Researcher: An arginine stands out among the small and hydrophobic residues of this site, on a STAS domain-containing protein from Planctomycetaceae. The target sequence is: MTDLSKHFHLYKRGKLTLIGFDARHLDDPTIAADCLDRLLELVDSHQCEVLVVDLMDVKVVSSWILGVLAAVKRHGIDVELYHPTAELRDVLATTHLDNLLHIRHDKQTDETS

The starting minibinder is: SKELEKLFEELLKAFNEGIENDDFSKAFPVAERIFKILSKKSKKKFSKEIKKYKKAVKKAKKLNKKDQDIVLIFFTLVLNFLIYLFKYEKNQ

The predicted pose of the binder on its target:
Amino acid sequence: MTDLSKHFHLYKRGKLTLIGFDARHLDDPTIAADCLDRLLELVDSHQCEVLVVDLMDVKVVSSWILGVLAAVKRHGIDVELYHPTAELRDVLATTHLDNLLHIRHDKQTDETS
Amino acid sequence: SKELEKLFEELLKAFNEGIENDDFSKAFPVAERIFKILSKKSKKKFSKEIKKYKKAVKKAKKLNKKDQDIVLIFFTLVLNFLIYLFKYEKNQ
Repeated sequence: MTDLSKHFHLYKRGKLTLIGFDARHLDDPTIAADCLDRLLELVDSHQCEVLVVDLMDVKVVSSWILGVLAAVKRHGIDVELYHPTAELRDVLATTHLDNLLHIRHDKQTDETS
Repeated sequence: SKELEKLFEELLKAFNEGIENDDFSKAFPVAERIFKILSKKSKKKFSKEIKKYKKAVKKAKKLNKKDQDIVLIFFTLVLNFLIYLFKYEKNQ
């Protein structure tokens, strides 16, 4: 059984599920399928409607993350991206994957405004 | 080059059609063509990566319509690499 903390960190579970990724293995596609399987199990077990992915630490252009997240969307789960780097935003726009994986604005005022 | 720019635009179109239609058949030959027409400098500098991602395209072709999650994962990786290569070629 593969440990979930090996691929991503779970911060919030439920209808809105929040995860972050460990940057160490982002370019190895052999682990991407297992990560997808783990994510699909997580979202199914909690009837997740929206998966929010914190991309603050993801800086590798060749990362398998975007393909995995696109596959999660294929399975009917809304995916929102939080803090993608400028490099990742460029890839999302060029590929039109930002039509599938909705980017949150990273410009933020205080929490109260 | 003009041919590389045209093929890159074709690749992006074929990729998006592949997502919508759940069939990446049109995208594979475009990606393969791009690998063939890369400059000698690009082929030398990125030889290991090009070899790796050519294999990924071949595997995705074999799995097309059989495991579309895996095809999407592999082809998205290939596409990200080709975007990087295209930028490198333009800046030579």

Modeller: Structures and binding outcomes here are all computed, with nothing measured. That arginine is the target's R74. The binder meets the mostly helical site through its helices 1 and 4, plus D22 in a loop. Edited positions always belong to the binder, and the residues they contact to the target.

Researcher: Are T76->S, L77->M and K87->M together predicted to enhance affinity, harm it or do neither?

Modeller: Harm it, greatly. All lie in helix 4. T76 rests against L66 and G67, whereas serine only grazes G67. M77 keeps P29 and W64 but trades S63 for D27, and uncharged M87 gives up the salt bridge to D90. The individual costs cannot be separated, and the start remains the parent sequence.

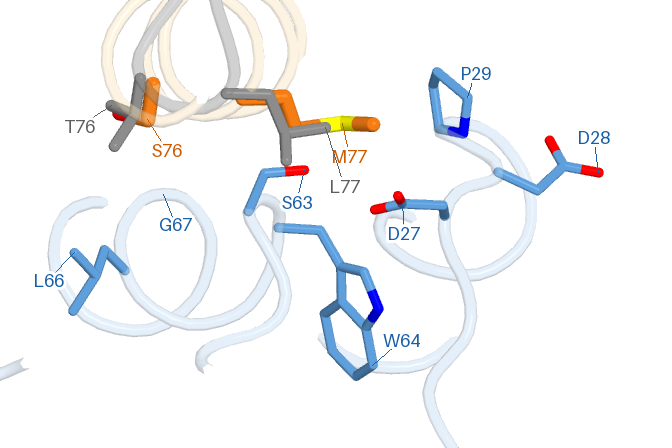
L77->M and T76->S near target P29, W64, L66 and G67, with old side chains gray, new ones orange and target residues blue. Throughout, dashed lines are the polar contacts of just the one model drawn; a bond that most other predictions lack is treated as absent in the text.

Researcher: In the model, do N16->H and I70->M tighten or loosen the complex?

Modeller: They tighten it. In helix 1, H16 keeps the asparagine's hydrogen bond to the T95 backbone and its contact with H96, and also reaches L97. In helix 4, M70 covers A33 as isoleucine does. The ring may help by adding surface while still bonding, though neither edit is isolated. Both enter the parent sequence.

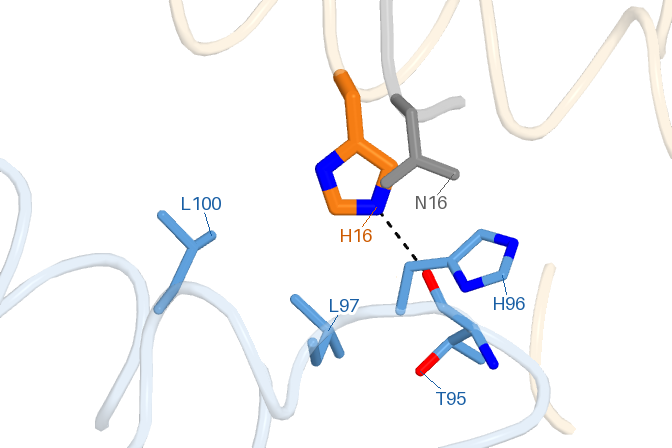
N16->H beside target T95, H96 and L97.

Researcher: Would a candidate with D69->E, M70->K and L72->F bind more weakly or more strongly?

Modeller: Much more weakly, the prediction says, and it has no reliable placement. In the parent sequence, D69 forms a salt bridge with R74 and a hydrogen bond with H75, while L72 lies over A70, A71 and R74. Longer side chains may not fit this stretch of helix 4, but there are no trustworthy new contacts to confirm that.

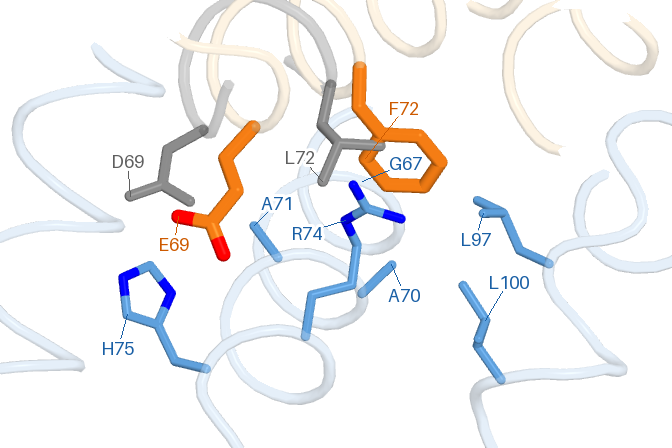
L72->F and D69->E near target A70, A71, R74 and H75.

Researcher: Is the F8->Q, L12->K and K52->V candidate expected to keep, gain or lose binding?

Modeller: To lose a great deal, again without a dependable pose. In the parent sequence, F8 and L12 of helix 1 lean on T94 and T95, while K52 of helix 3 just brushes D27. Polar replacements might disturb helix 1's packing, but that is conjecture.

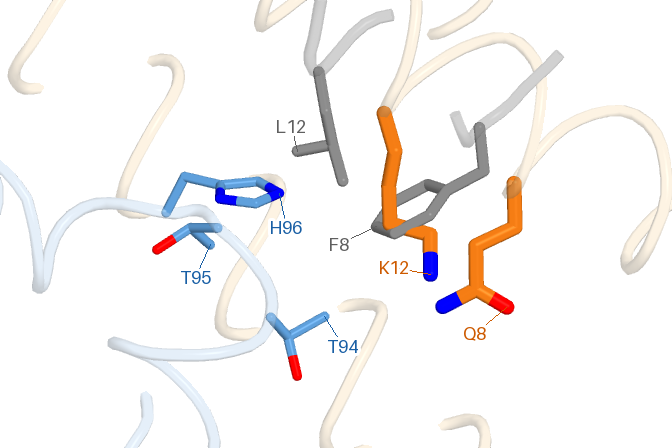
L12->K and F8->Q near target T94, T95 and H96.

Researcher: L12->I, M70->E and L72->A: gain, loss or wash?

Modeller: A large predicted loss. I12 keeps T95 and adds H96, but E70 leaves A33, and A72 retains only A71, letting go of A70 and R74. The target's alanines probably want hydrophobic cover, which neither a charge nor a lone methyl supplies well.

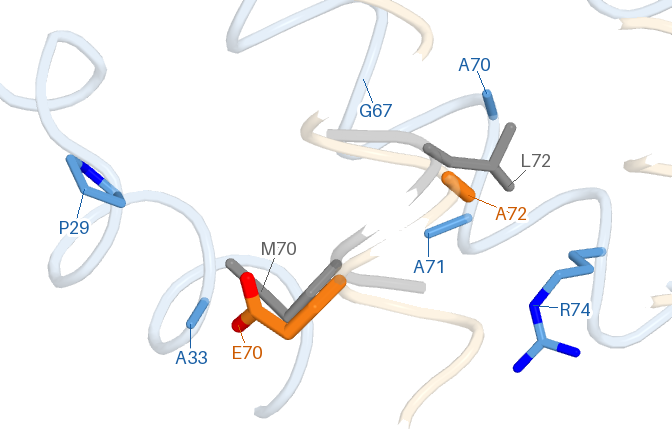
L72->A and M70->E near target A33, A70, A71 and R74.

Researcher: Should I expect I19->V, N80->V and I83->V to leave binding intact or change it?

Modeller: Expect a change for the better. V19 in helix 1 still meets L100. In helix 4, V80 keeps the asparagine's contact with S63 and adds V91, while V83 extends from T94 to T95. A compact hydrophobe plausibly suits V91 better than an amide does, though the credit is shared. All three join the parent sequence.

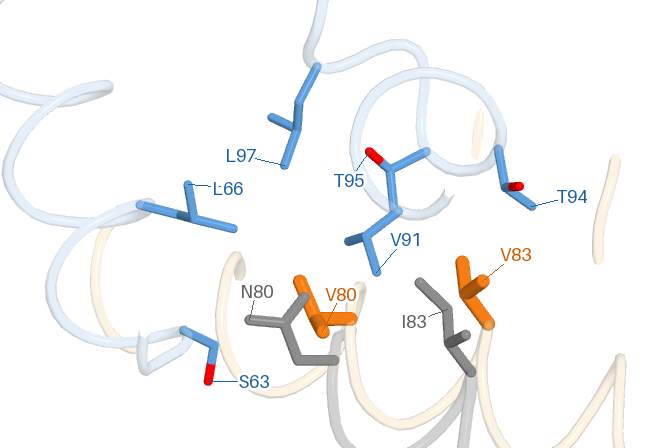
N80->V and I83->V near target S63, V91, T94 and T95.

Researcher: How would you classify the effect of Q68->A, L72->I and I73->V on modelled affinity?

Modeller: Neutral. These helix 4 positions keep their partners: R74 for A68; A70, A71 and R74 for I72; and W64, G67 and V68 for V73. Elsewhere, gains and losses may cancel. Modest aliphatic swaps seem tolerated here, but the parent sequence stays.

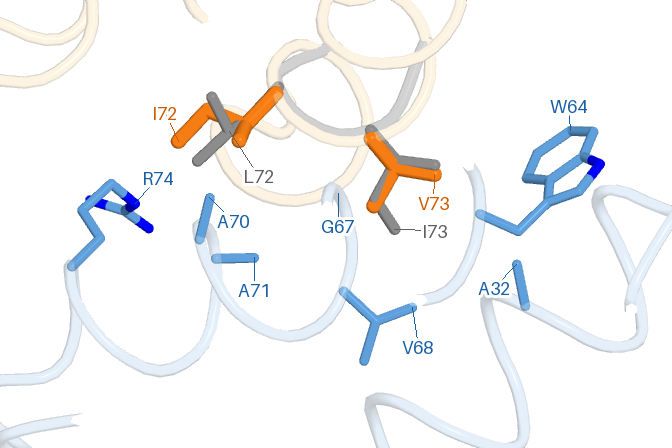
I73->V and L72->I against target W64, G67, V68, A70, A71 and R74.

Researcher: Do F15->L, V19->A and Q68->N loosen or tighten the computed complex?

Modeller: They loosen it severely. In helix 1, L15 loses the phenylalanine's contact with L97, and A19 no longer reaches L100. N68 only skims R74, and the binder's H16 loses its hydrogen bond to T95. Since alanine is tolerated at 68, I suspect the uncovered target leucines matter more.

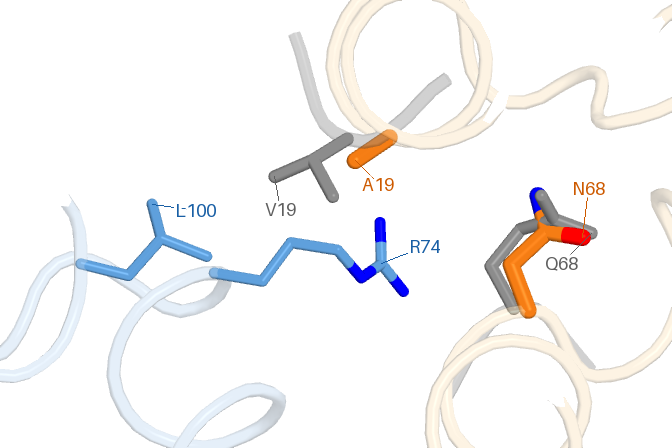
V19->A and Q68->N near target R74 and L100.

Researcher: Stronger or weaker with D22->F and V80->F?

Modeller: Far weaker, by prediction. F22 lies against R74 but cannot form the aspartate's salt bridge. F80 adds L66, T95 and L97 to the valine's partners. That extra contact does not rescue the candidate, perhaps because the charge pair is gone or the ring crowds the interface.

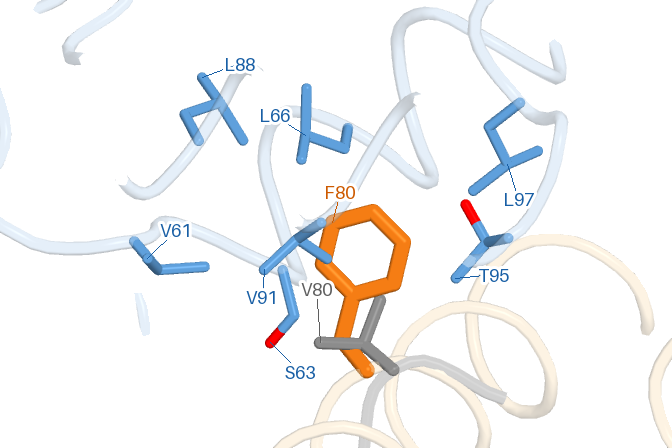
V80->F among target S63, L66, V91, T95 and L97.

Researcher: Does the D22->S, T76->H and K87->H candidate gain, keep or lose binding?

Modeller: It is predicted to lose binding. S22 leaves R74, and H87 offers D90 a hydrogen bond in place of a salt bridge. H76 keeps L66 and G67 and adds L97. Giving up the charge pairs is a plausible cause, though the ring at 76 could contribute.

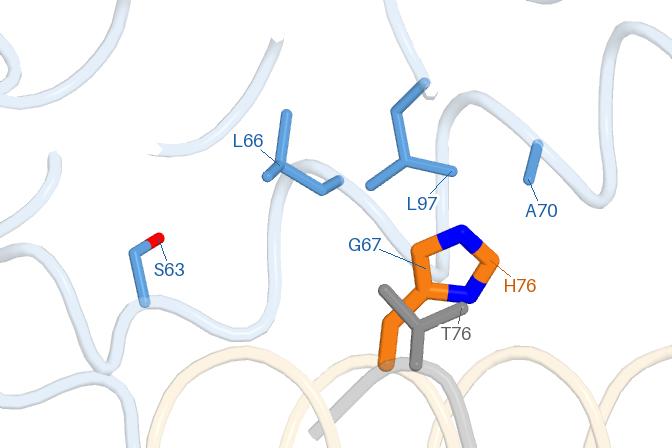
T76->H near target L66, G67 and L97.

Researcher: Loss, gain or wash for D69->G and L79->F?

Modeller: A heavy loss in the model. Glycine abandons the bonds to R74 and H75 and scarcely meets L36 and A71, and it may also destabilize helix 4. F79, further along that helix, touches T95 as leucine does. The missing aspartate is the likelier cause.

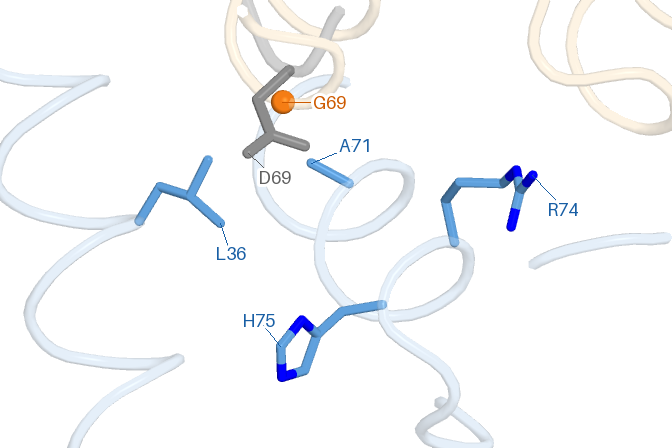
D69->G near target L36, A71, R74 and H75.

Researcher: Would L79->V and K87->R alter binding or leave it intact?

Modeller: Alter it for the worse, as modelled. V79 still meets T95. R87 keeps the D90 salt bridge and forms a hydrogen bond with T94, which lysine simply rests against. The contacts do not explain this decline.

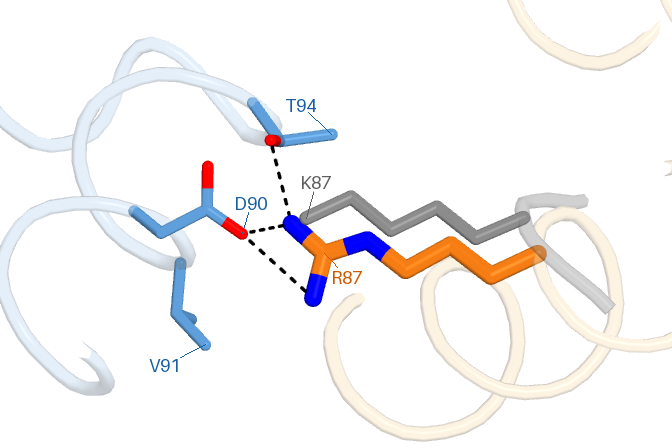
K87->R beside target D90, V91 and T94.

Researcher: Are H16->W, L79->S and K87->R enhancing, neutral or detrimental?

Modeller: Detrimental to predicted affinity. W16 shifts to N99 and L100, giving up the hydrogen bond to the T95 backbone. S79 hardly reaches T95, and the binder's V83 loses it too, while R87 still pairs with D90. A poorer hold around T95 may be responsible.

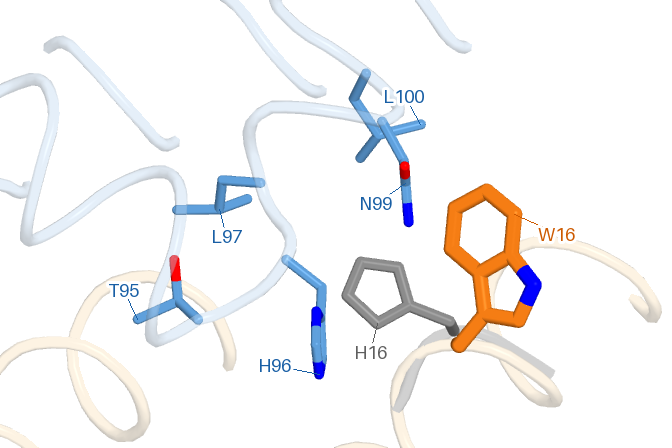
H16->W near target T95, H96, N99 and L100.

Researcher: What do F8->E, D69->H and F74->I do to the modelled complex?

Modeller: They loosen it greatly. E8 leaves T94, and the binder's I74, in helix 4, loses the phenylalanine's contact with P29. H69 retains only L36, with no bonds to R74 or H75. Glutamate, glycine and histidine at 69 all accompany large losses, suggesting that both aspartate's charge and its length matter.

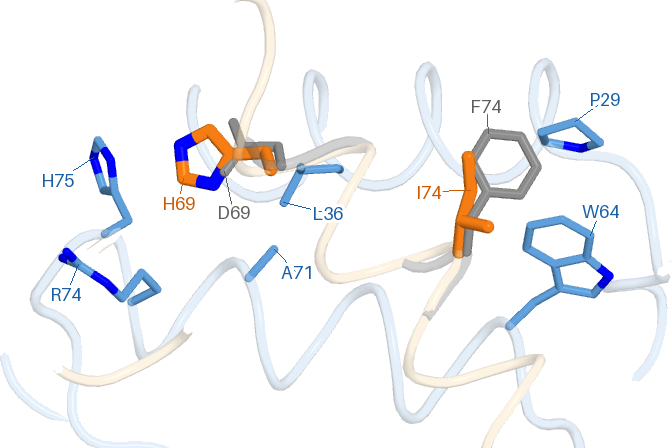
D69->H and F74->I near target P29, L36, R74 and H75.

Researcher: Would D22->K and M70->F bind more strongly or more weakly?

Modeller: More weakly, the model suggests. K22 puts a positive charge against R74 where a salt bridge stood. F70 makes only glancing contact with P29 and A33, which flexible methionine covers. Either could cost binding, and new backbone hydrogen bonds to R74 do not make up for it.

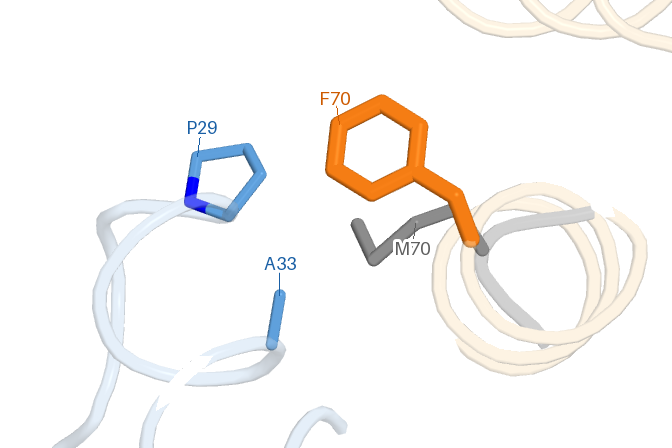
M70->F near target P29 and A33.

Researcher: Is binding expected to be kept, lost or gained with F8->M, F75->L and L77->M?

Modeller: Gained. M77 keeps S63 and W64 and adds P29, which the binder's F74 releases. M8 lets go of T94, and position 75 in helix 4 has no lasting target contact either way. Methionine's reach may help, but it also appears in the much poorer first candidate, so the cause is uncertain. All three enter the parent sequence.

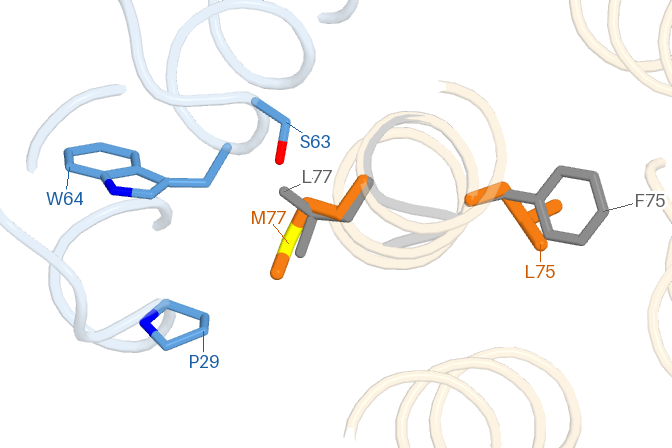
L77->M and F75->L near target P29, S63 and W64.

Researcher: And L72->W, I73->L and T76->H: wash, gain or loss?

Modeller: A predicted loss. W72 trades A70 for L100, L73 adds A33 and L36, and H76 moves from L66 and G67 to A70 and L97. The binder's F15 loses L97, and its H16 loses the T95 hydrogen bond. Bulky rings may keep the helices from settling close together.

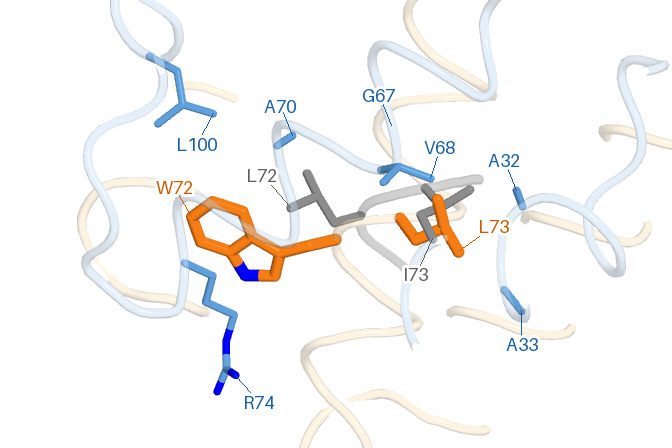
I73->L and L72->W near target A32, A33, G67, A70, R74 and L100.

Researcher: Which design comes out best, and what does this target want?

Modeller: The best carries F8->M, N16->H, I19->V, I70->M, F75->L, L77->M, N80->V and I83->V. It has a confident modelled interface and is predicted to bind far better than the start: SKELEKLMEELLKAFHEGVENDDFSKAFPVAERIFKILSKKSKKKFSKEIKKYKKAVKKAKKLNKKDQDMVLIFLTMVLVFLVYLFKYEKNQ

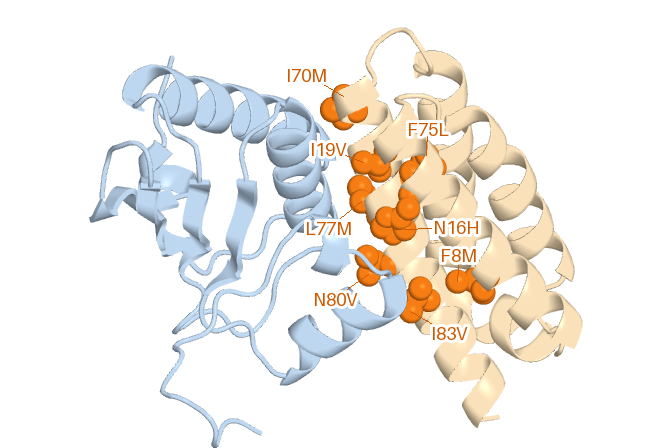
The final complex, with the target pale blue, the binder pale orange and side chains that differ from the start as orange spheres.

The predictions favor a closely fitted hydrophobic face bordered by charge pairs, though grouped edits leave each position's share uncertain. On the binder, they favor aspartates at 22 and 69 for target R74, with D69 also bonding to H75, and lysine at 87 for D90. Helix 4 does best with moderate side chains: methionines at 70 and 77 toward A33 and W64, aliphatics at 72 and 73, threonine at 76 over G67, leucine at 79, and valines at 80 and 83 toward V91 and T95. In helix 1, F15 and V19 cover the target's L97 and L100, while H16 bonds to the T95 backbone. The predictions argue against breaking the salt bridges, putting charges on hydrophobic patches, trimming 19 or 72 to alanine, and placing large rings in the middle of helix 4's binding face.